# Side-chain replacements in an antibody Fv against a YpoC-like protein

The target is a YpoC-like domain-containing protein from Paraliobacillus.

Target sequence: MQTDGKMLIEDWKKQSAIIAELFHQKAYQEARVPMEKYTKQFIHTLFILNKKEWLEGEDFLDNIQTFKYKPLNIKERIQYVIEYPHQYHCFIQLNELYKEVEKIYARAEILEKK

Starting Fv: VH: QVQLVQSGAEVKKPGSSVKVSCKASGGIFSDLMISWVRQAPGQGLEWMGWILVRFSVTNYAQKFQGRVIITADESSNTAYMELNSLKSEDTAVYYCAKHLLLVDSEGRLLLLNVLDIWGQGTMVTVSS VL: DIVLTQTPLSLPVSLGDQASISCRSSQSLLDDNGDNRLHWYLQKPGQSPKLLIYKASNRASGVPDRFSGSGSGTDFTLKISRVEAEDLGVYFCSQSANGPPITFGAGTKLELK

Predicted starting complex, target first:
Amino acid sequence: MQTDGKMLIEDWKKQSAIIAELFHQKAYQEARVPMEKYTKQFIHTLFILNKKEWLEGEDFLDNIQTFKYKPLNIKERIQYVIEYPHQYHCFIQLNELYKEVEKIYARAEILEKK
Amino acid sequence: QVQLVQSGAEVKKPGSSVKVSCKASGGIFSDLMISWVRQAPGQGLEWMGWILVRFSVTNYAQKFQGRVIITADESSNTAYMELNSLKSEDTAVYYCAKHLLLVDSEGRLLLLNVLDIWGQGTMVTVSS
Amino acid sequence: DIVLTQTPLSLPVSLGDQASISCRSSQSLLDDNGDNRLHWYLQKPGQSPKLLIYKASNRASGVPDRFSGSGSGTDFTLKISRVEAEDLGVYFCSQSANGPPITFGAGTKLELK
């Protein structure tokens, strides 16, 4: 379960470079597809981290605000990324969210060991 | 060590369509970005579009927008280019080619839109 | 819409000659990283194009050092220091400065005589 979440984060790290280059080349509509994919994948990492299940398409915003392990201001930040996946500043935001959740994974792993 | 092998020559009538295949081997197909480029007899090179395989994201040259469809089938490691409403001026050799993906010293991916491995070409003849 | 103009369109040479091919762009090909998004291909008779030079001056794998690329911005040159028989064919420059629309020059035919 935690291993599945870490694998999703590693997949983002591998693929974020091509997404960054799509934005650099001003291929904004082309970037929308992978941005939407990795936004959903980020939400999965957050649910896995908190040992909860999420079915894609179900409302999640009220749930994630109550999570023990989460980035600051997660509701507003993820809503913005969902609405504007073709904008470069949303790519920057998604990348920051993945970096933050990676650090939270490491801290949660330590805190849950005695 | 990626190799691209294309389908055989085709003879088509005006108004019909052609679908050329491009089978990849020697790498991870999902990681590829593939362009289609054509060359009319005795003429230069004309870029038609590309596909980023992992995401099935395409970009088409304006000249071909609405007539070209580029797809990829990950189960067969094969990319396809379909050109519709053929005219005699579509007579050409059609190439698939993979993009060179470079990583700089800081680990950033550079997509130069440079074509380093080319298929052997597929002659498409459009005649009445 | 970036137009590439190659000169000459035909370049007759003797084996062992130095050859020089020009590619001029209607707009600067210098990107935000300081890289010139100008590339060179050779198409030998009856073959697919092959990459020679990328980013104006970088030789592709397996390309002999008798090939060199130079230039910046709008003016680019491919030089062959000593032409060999396997160098004969059509040379194309290509640009990718504005992203997805890849365009090619009309080609320069390197031929004997």

Every structure and outcome here is a prediction, and none rests on a binding measurement.

## VH leucine 112 to glycine, VL asparagine 98 to isoleucine

The first candidate changes VH leucine 112 to glycine in CDR-H3 and VL asparagine 98 to isoleucine in CDR-L3, numbering each chain sequentially. The starting Fv has no reliable placement on the target, so neither old residue has known partners.

The candidate is predicted to bind worse. Its placement is also uncertain, leaving no contacts to explain the result. The starting Fv remains the current lead.

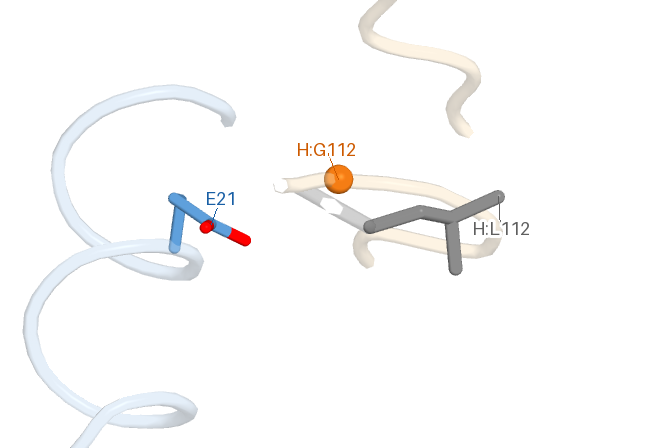
VH leucine 112 to glycine near target Glu21, with the old binder superimposed on the new pose (old side chain gray, new orange, target residues blue). Dashes in these pictures mark polar contacts in a single prediction; the text follows the consensus of the predictions, so the two can differ.

## VH valine 57 to aspartate, VH leucine 111 to isoleucine, VL aspartate 32 to threonine

This candidate combines VH valine 57 to aspartate (CDR-H2), VH leucine 111 to isoleucine (CDR-H3) and VL aspartate 32 to threonine (CDR-L1). Again, the old contacts are unknown.

Predicted binding is worse, and the replacements are dropped. The Fv still lacks a convincing position, so the cause cannot be traced.

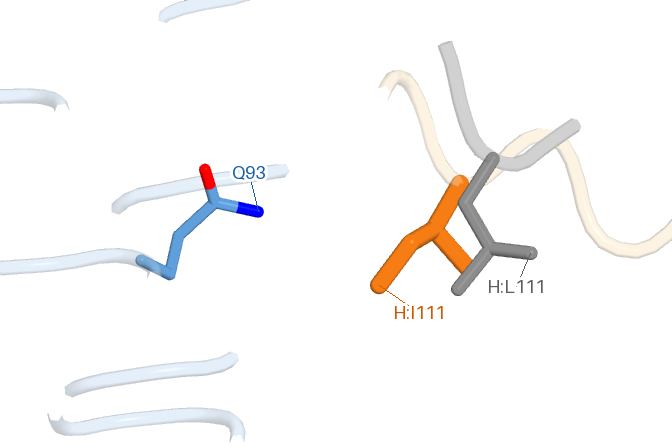
VH leucine 111 to isoleucine with target Gln93, the old binder overlaid on the new pose.

## VH leucine 109 to asparagine

In CDR-H3, VH leucine 109 to asparagine exchanges a hydrophobic side chain, with no established partner, for a polar one of similar size.

This candidate is predicted to bind far better and becomes the current lead. The Fv now docks convincingly: VH Asn109 rests against target Ile18 and forms a backbone-to-backbone hydrogen bond with target Lys14. Leucine has the same backbone atoms, so asparagine may help indirectly, by favoring a loop shape that presents them.

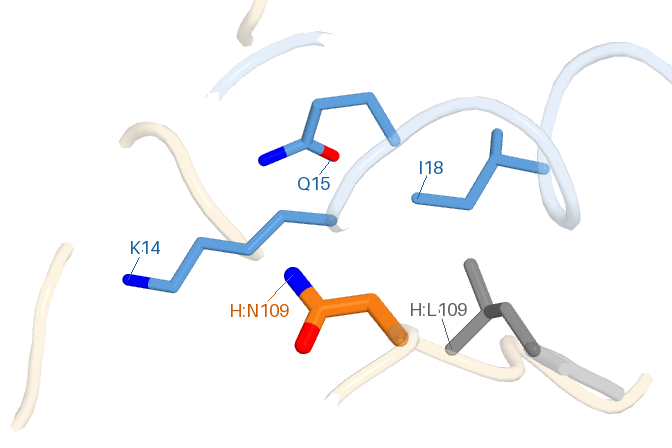
VH leucine 109 to asparagine beside target Lys14, Gln15 and Ile18, the old binder overlaid on the new pose.

## VH asparagine 109 to tyrosine

VH asparagine 109 to tyrosine places an aromatic ring on the residue that bonds to target Lys14 and touches Ile18.

The model expects worse binding, so asparagine stays. VH Tyr109 keeps the backbone bond and lies against both Lys14 and Ile18. These contacts do not explain the decline, though the larger side chain may suit the loop less well.

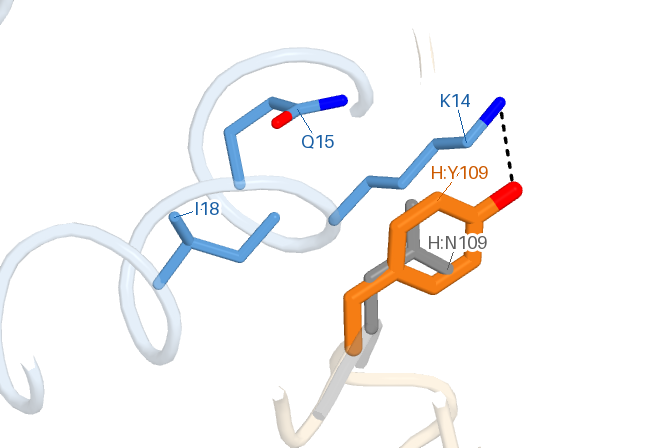
VH asparagine 109 to tyrosine beside target Lys14, Gln15 and Ile18.

## VH aspartate 31 to asparagine, VH phenylalanine 55 to leucine

VH aspartate 31 to asparagine neutralizes a CDR-H1 residue that grazes target Gln15. VH phenylalanine 55 to leucine removes a CDR-H2 ring seated against target Pro34, Lys37 and Tyr38.

The pair is predicted to bind far worse and is discarded. The docking becomes unreliable. Losing the well-packed ring is a plausible cause, but the two replacements are not separated here.

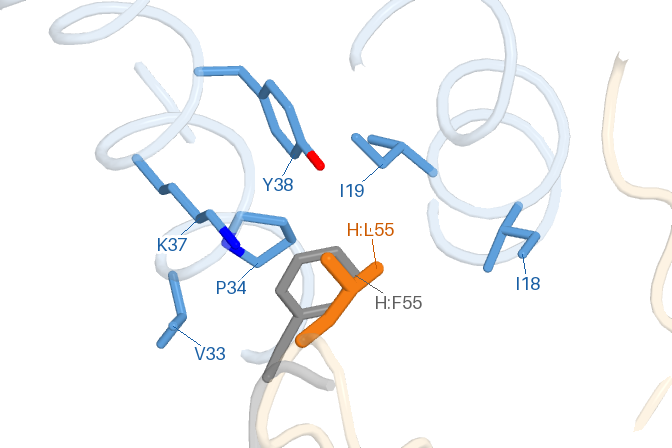
VH phenylalanine 55 to leucine among target Ile18, Ile19, Val33, Pro34, Lys37 and Tyr38.

## VH threonine 58 to phenylalanine, VH asparagine 113 to lysine, VL asparagine 98 to arginine

VH threonine 58 to phenylalanine alters a CDR-H2 residue that brushes target Glu30. VH asparagine 113 to lysine (CDR-H3) and VL asparagine 98 to arginine lengthen side chains that just reach target Gln25.

Together they are predicted to bind better, and all three enter the current lead. VL Arg98 forms a salt bridge with target Glu21 and lies along His24 and Gln25. VH Lys113 also meets Gln25, while VH Phe58 still only skims Glu30. Long, positive side chains plausibly suit this polar, acidic patch, although the gain belongs to the group.

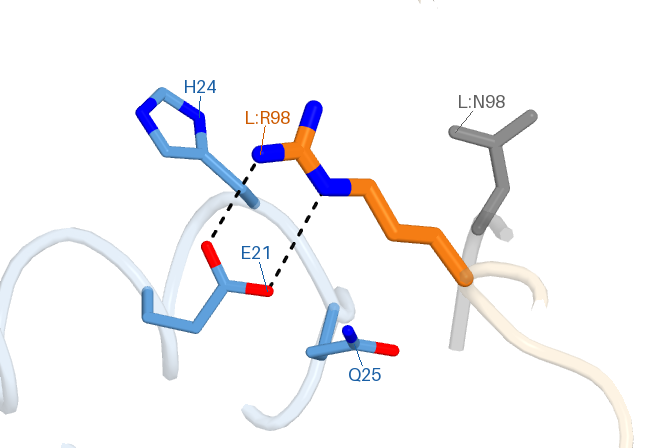
VL asparagine 98 to arginine with target Glu21, His24 and Gln25.

## VH glycine 107 to alanine, VH leucine 111 to alanine

Both replacements lie in CDR-H3. VH glycine 107 to alanine adds a methyl group at the fringe of target Lys14, and VH leucine 111 to alanine shortens a side chain resting on target Ile18.

Far worse binding is predicted, and neither is kept. The Fv no longer has a dependable placement. Alanine could restrict a turn that needs glycine, leave Ile18 poorly covered, or both.

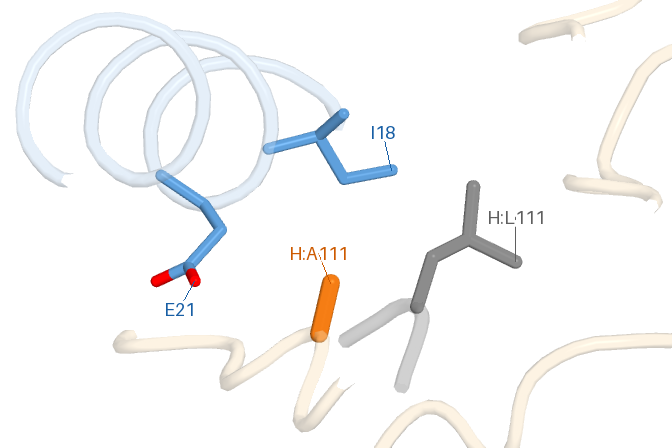
VH leucine 111 to alanine near target Ile18 and Glu21.

## VH asparagine 109 to glycine

VH asparagine 109 to glycine removes the side chain from a residue that, in the current lead, lies against target Lys14 and Ile18 and bonds to the Lys14 backbone.

The candidate is predicted to bind far worse and is set aside. Its docking is uncertain, even though glycine could in principle make the same bond. Since leucine and tyrosine also trail asparagine, a compact polar side chain may best hold the loop in shape.

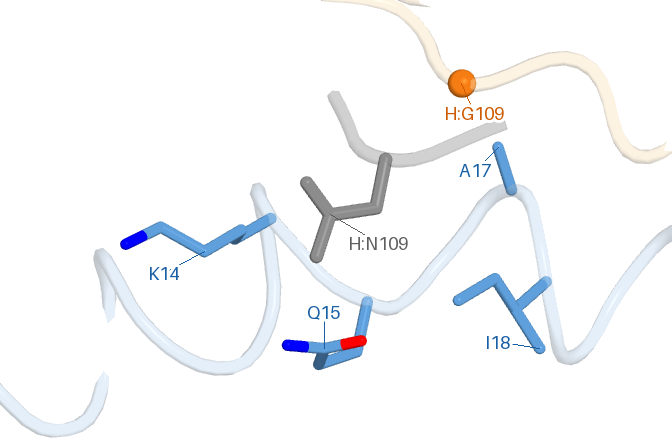
VH asparagine 109 to glycine beside target Lys14, Gln15, Ala17 and Ile18, the variant overlaid on the earlier pose.

## VH phenylalanine 55 to valine

VH phenylalanine 55 to valine puts a short, branched side chain where the ring meets target Pro34, Lys37 and Tyr38.

Predicted binding is far worse, so phenylalanine remains. No reliable placement survives, and this time the loss belongs to position 55 alone. A broad ring can probably span proline, tyrosine and the lysine's hydrocarbon stem as valine cannot, which also fits the leucine candidate.

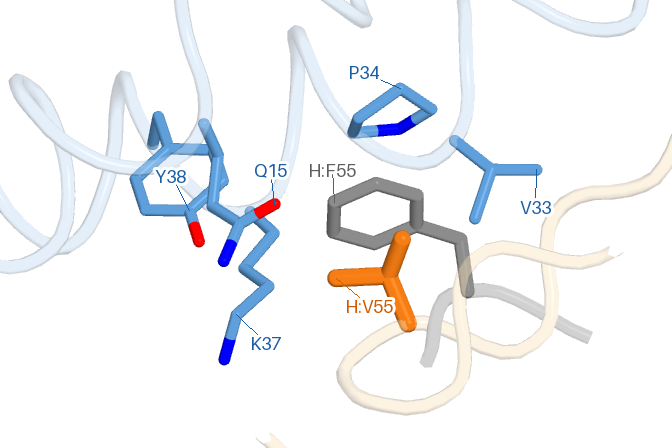
VH phenylalanine 55 to valine with target Gln15, Val33, Pro34, Lys37 and Tyr38.

## VH leucine 110 to isoleucine, VL alanine 97 to serine

VH leucine 110 to isoleucine reshapes a CDR-H3 residue that grazes target Ala17. VL alanine 97 to serine adds a hydroxyl in CDR-L3, at the edge of target Gln25.

This pair is predicted to bind better and joins the current lead. VH Ile110 touches Ala17 just as lightly, and VL Ser97 has no lasting partner on the target. The contacts leave the gain unexplained; loop shape may contribute.

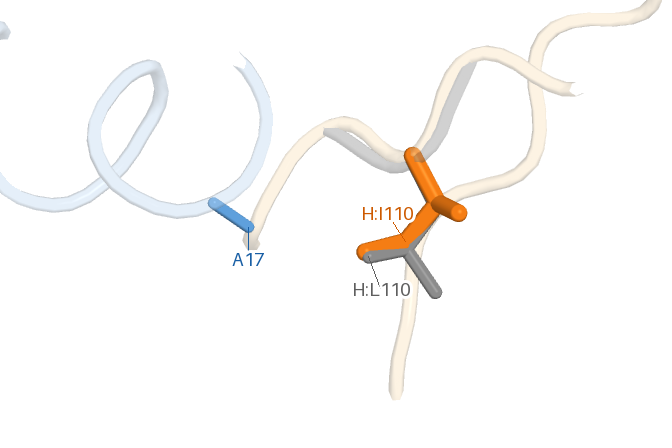
VH leucine 110 to isoleucine near target Ala17.

## VH leucine 52 to asparagine, VH valine 57 to isoleucine, VL arginine 37 to leucine

In CDR-H2, VH leucine 52 to asparagine changes a residue lying on target Ile18, and VH valine 57 to isoleucine enlarges one against Glu30 and Val33. In CDR-L1, VL arginine 37 to leucine replaces a salt-bridge partner of target Glu21.

The combination is predicted to bind worse and goes no further. VH Asn52 scarcely reaches Ile18, VH Ile57 trades Val33 for Pro34, and VL Leu37 makes no stable contact. VL Asp32 gains a hydrogen bond to target His24, but VH Trp50, Asn59 and Asn109 lose their contacts with target Leu22, Glu30 and Ile18, respectively. Poorer hydrophobic cover and the lost charge pair may both contribute.

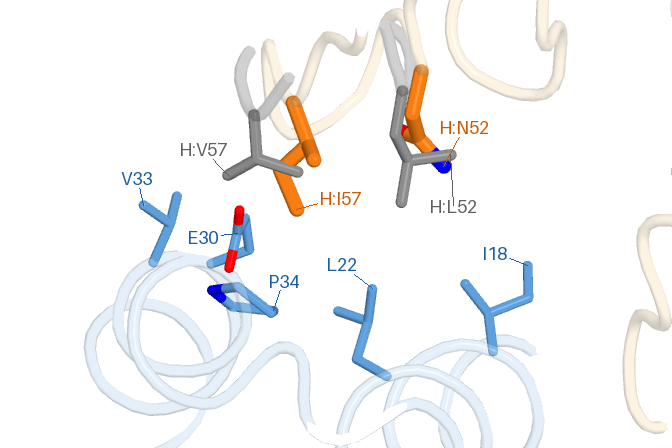
VH valine 57 to isoleucine and leucine 52 to asparagine, with target Ile18, Leu22, Glu30, Val33 and Pro34.

## VH lysine 113 to asparagine

VH lysine 113 to asparagine restores the starting residue where lysine leans on target Gln25.

Predicted binding is about the same, and the current lead keeps lysine. VH Asn113 only brushes Glu21 and Gln25, while VL Arg98 loses its Glu21 salt bridge and its packing against Gln25. These particular contacts therefore seem dispensable here.

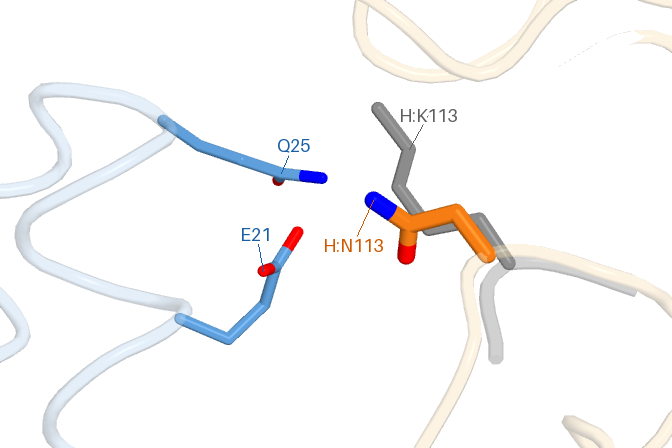
VH lysine 113 to asparagine near target Glu21 and Gln25.

## VH leucine 102 to isoleucine

VH leucine 102 to isoleucine moves the branch point of a CDR-H3 side chain with no persistent target contact.

The candidate is expected to bind about as well, and leucine is retained. Isoleucine also stays clear of the target, which probably explains why the swap matters little.

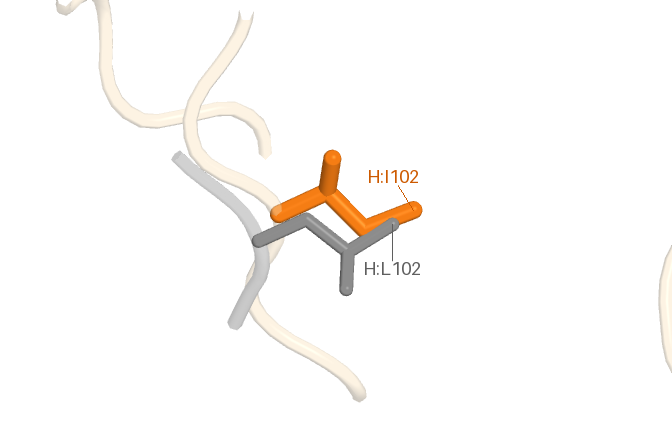
VH leucine 102 to isoleucine, with no target residue close enough to draw.

## VH arginine 54 to leucine, VH phenylalanine 58 to tyrosine

In CDR-H2, VH arginine 54 to leucine removes a charge lying against target Gln15. VH phenylalanine 58 to tyrosine adds a hydroxyl to the ring that skims target Glu30.

The prediction is for worse binding, so neither is carried forward. Both new residues keep the old contacts, which offer no explanation. Leucine may simply be a poorer neighbor for polar Gln15, but that replacement is not isolated.

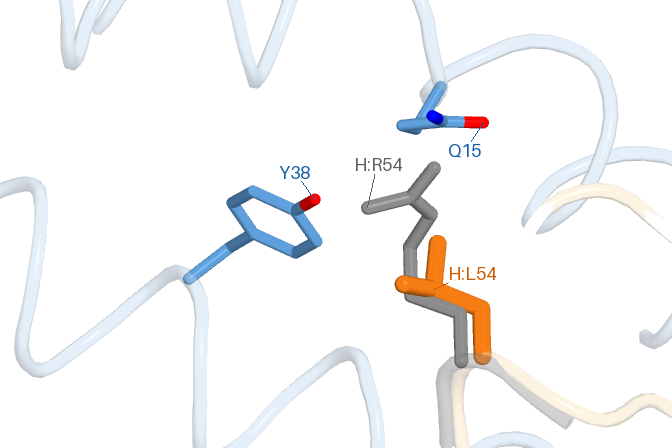
VH arginine 54 to leucine with target Gln15 and Tyr38.

## VH phenylalanine 58 to threonine

VH phenylalanine 58 to threonine returns the starting residue to the margin of target Glu30.

Binding is predicted to be essentially unchanged, and phenylalanine stays. Threonine grazes Glu30 too, although VH Trp50 loses its packing on target Leu22 and VL Arg37 its salt bridge to Glu21. With both VH 58 and VH 113 individually reversible, VL Arg98 is a plausible but unproven source of their shared gain.

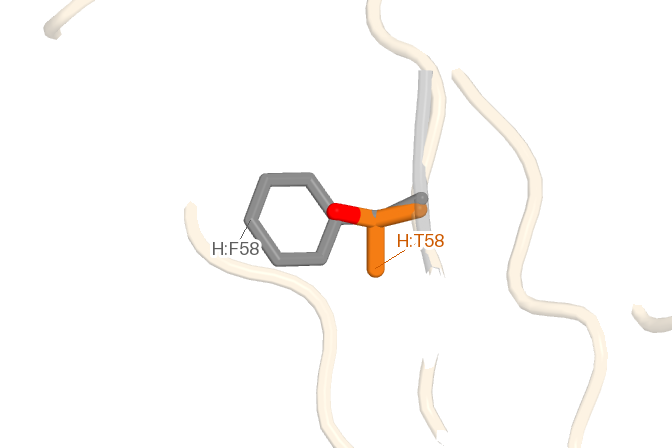
VH phenylalanine 58 to threonine, with no target residue within drawing range.

## The resulting Fv and what the target favors

The best design carries VH Phe58, Asn109, Ile110 and Lys113 with VL Ser97 and Arg98. It docks with confidence and is predicted to bind far better than the starting Fv.

Final Fv: VH: QVQLVQSGAEVKKPGSSVKVSCKASGGIFSDLMISWVRQAPGQGLEWMGWILVRFSVFNYAQKFQGRVIITADESSNTAYMELNSLKSEDTAVYYCAKHLLLVDSEGRNILLKVLDIWGQGTMVTVSS VL: DIVLTQTPLSLPVSLGDQASISCRSSQSLLDDNGDNRLHWYLQKPGQSPKLLIYKASNRASGVPDRFSGSGSGTDFTLKISRVEAEDLGVYFCSQSSRGPPITFGAGTKLELK

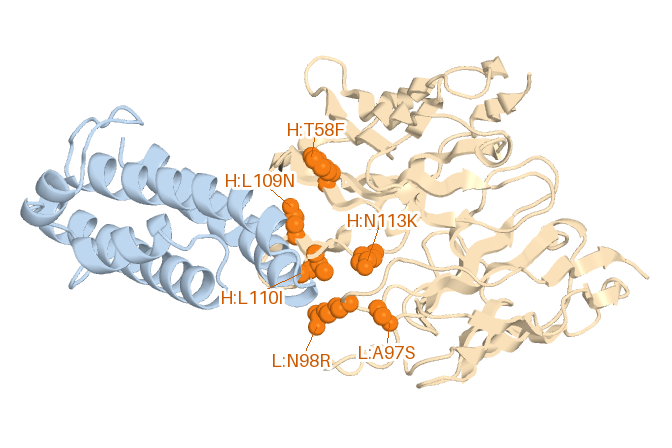
The final complex, with the target pale blue, the binder pale orange and side chains that differ from the start as orange spheres.

On this helical surface, the predictions most clearly favor asparagine at VH 109, bonded through its backbone to target Lys14, and an aromatic ring at VH 55 against target Pro34, Lys37 and Tyr38.

The modelled interface also places hydrophobic VH Leu52 and Leu111 on target Ile18, VH Trp50 on Leu22, and VH Val57 on Glu30 and Val33. Around them, VH Asn59 hydrogen-bonds to Glu30, and VH Arg54 and Arg108 rest on Gln15 and Ala17. Positive VL Arg37 and Arg98 pair with Glu21, though each salt bridge can lapse with little predicted cost. VH 58, 102 and 113 tolerate the alternatives tried singly.

The predictions argue against leucine, tyrosine or glycine at VH 109 and smaller aliphatic residues at VH 55. Less certainly, because the evidence comes from combined replacements, they also disfavor thinning the hydrophobic cover on target Ile18, replacing VH Gly107, or exchanging VH Arg54 or VL Arg37 for leucine.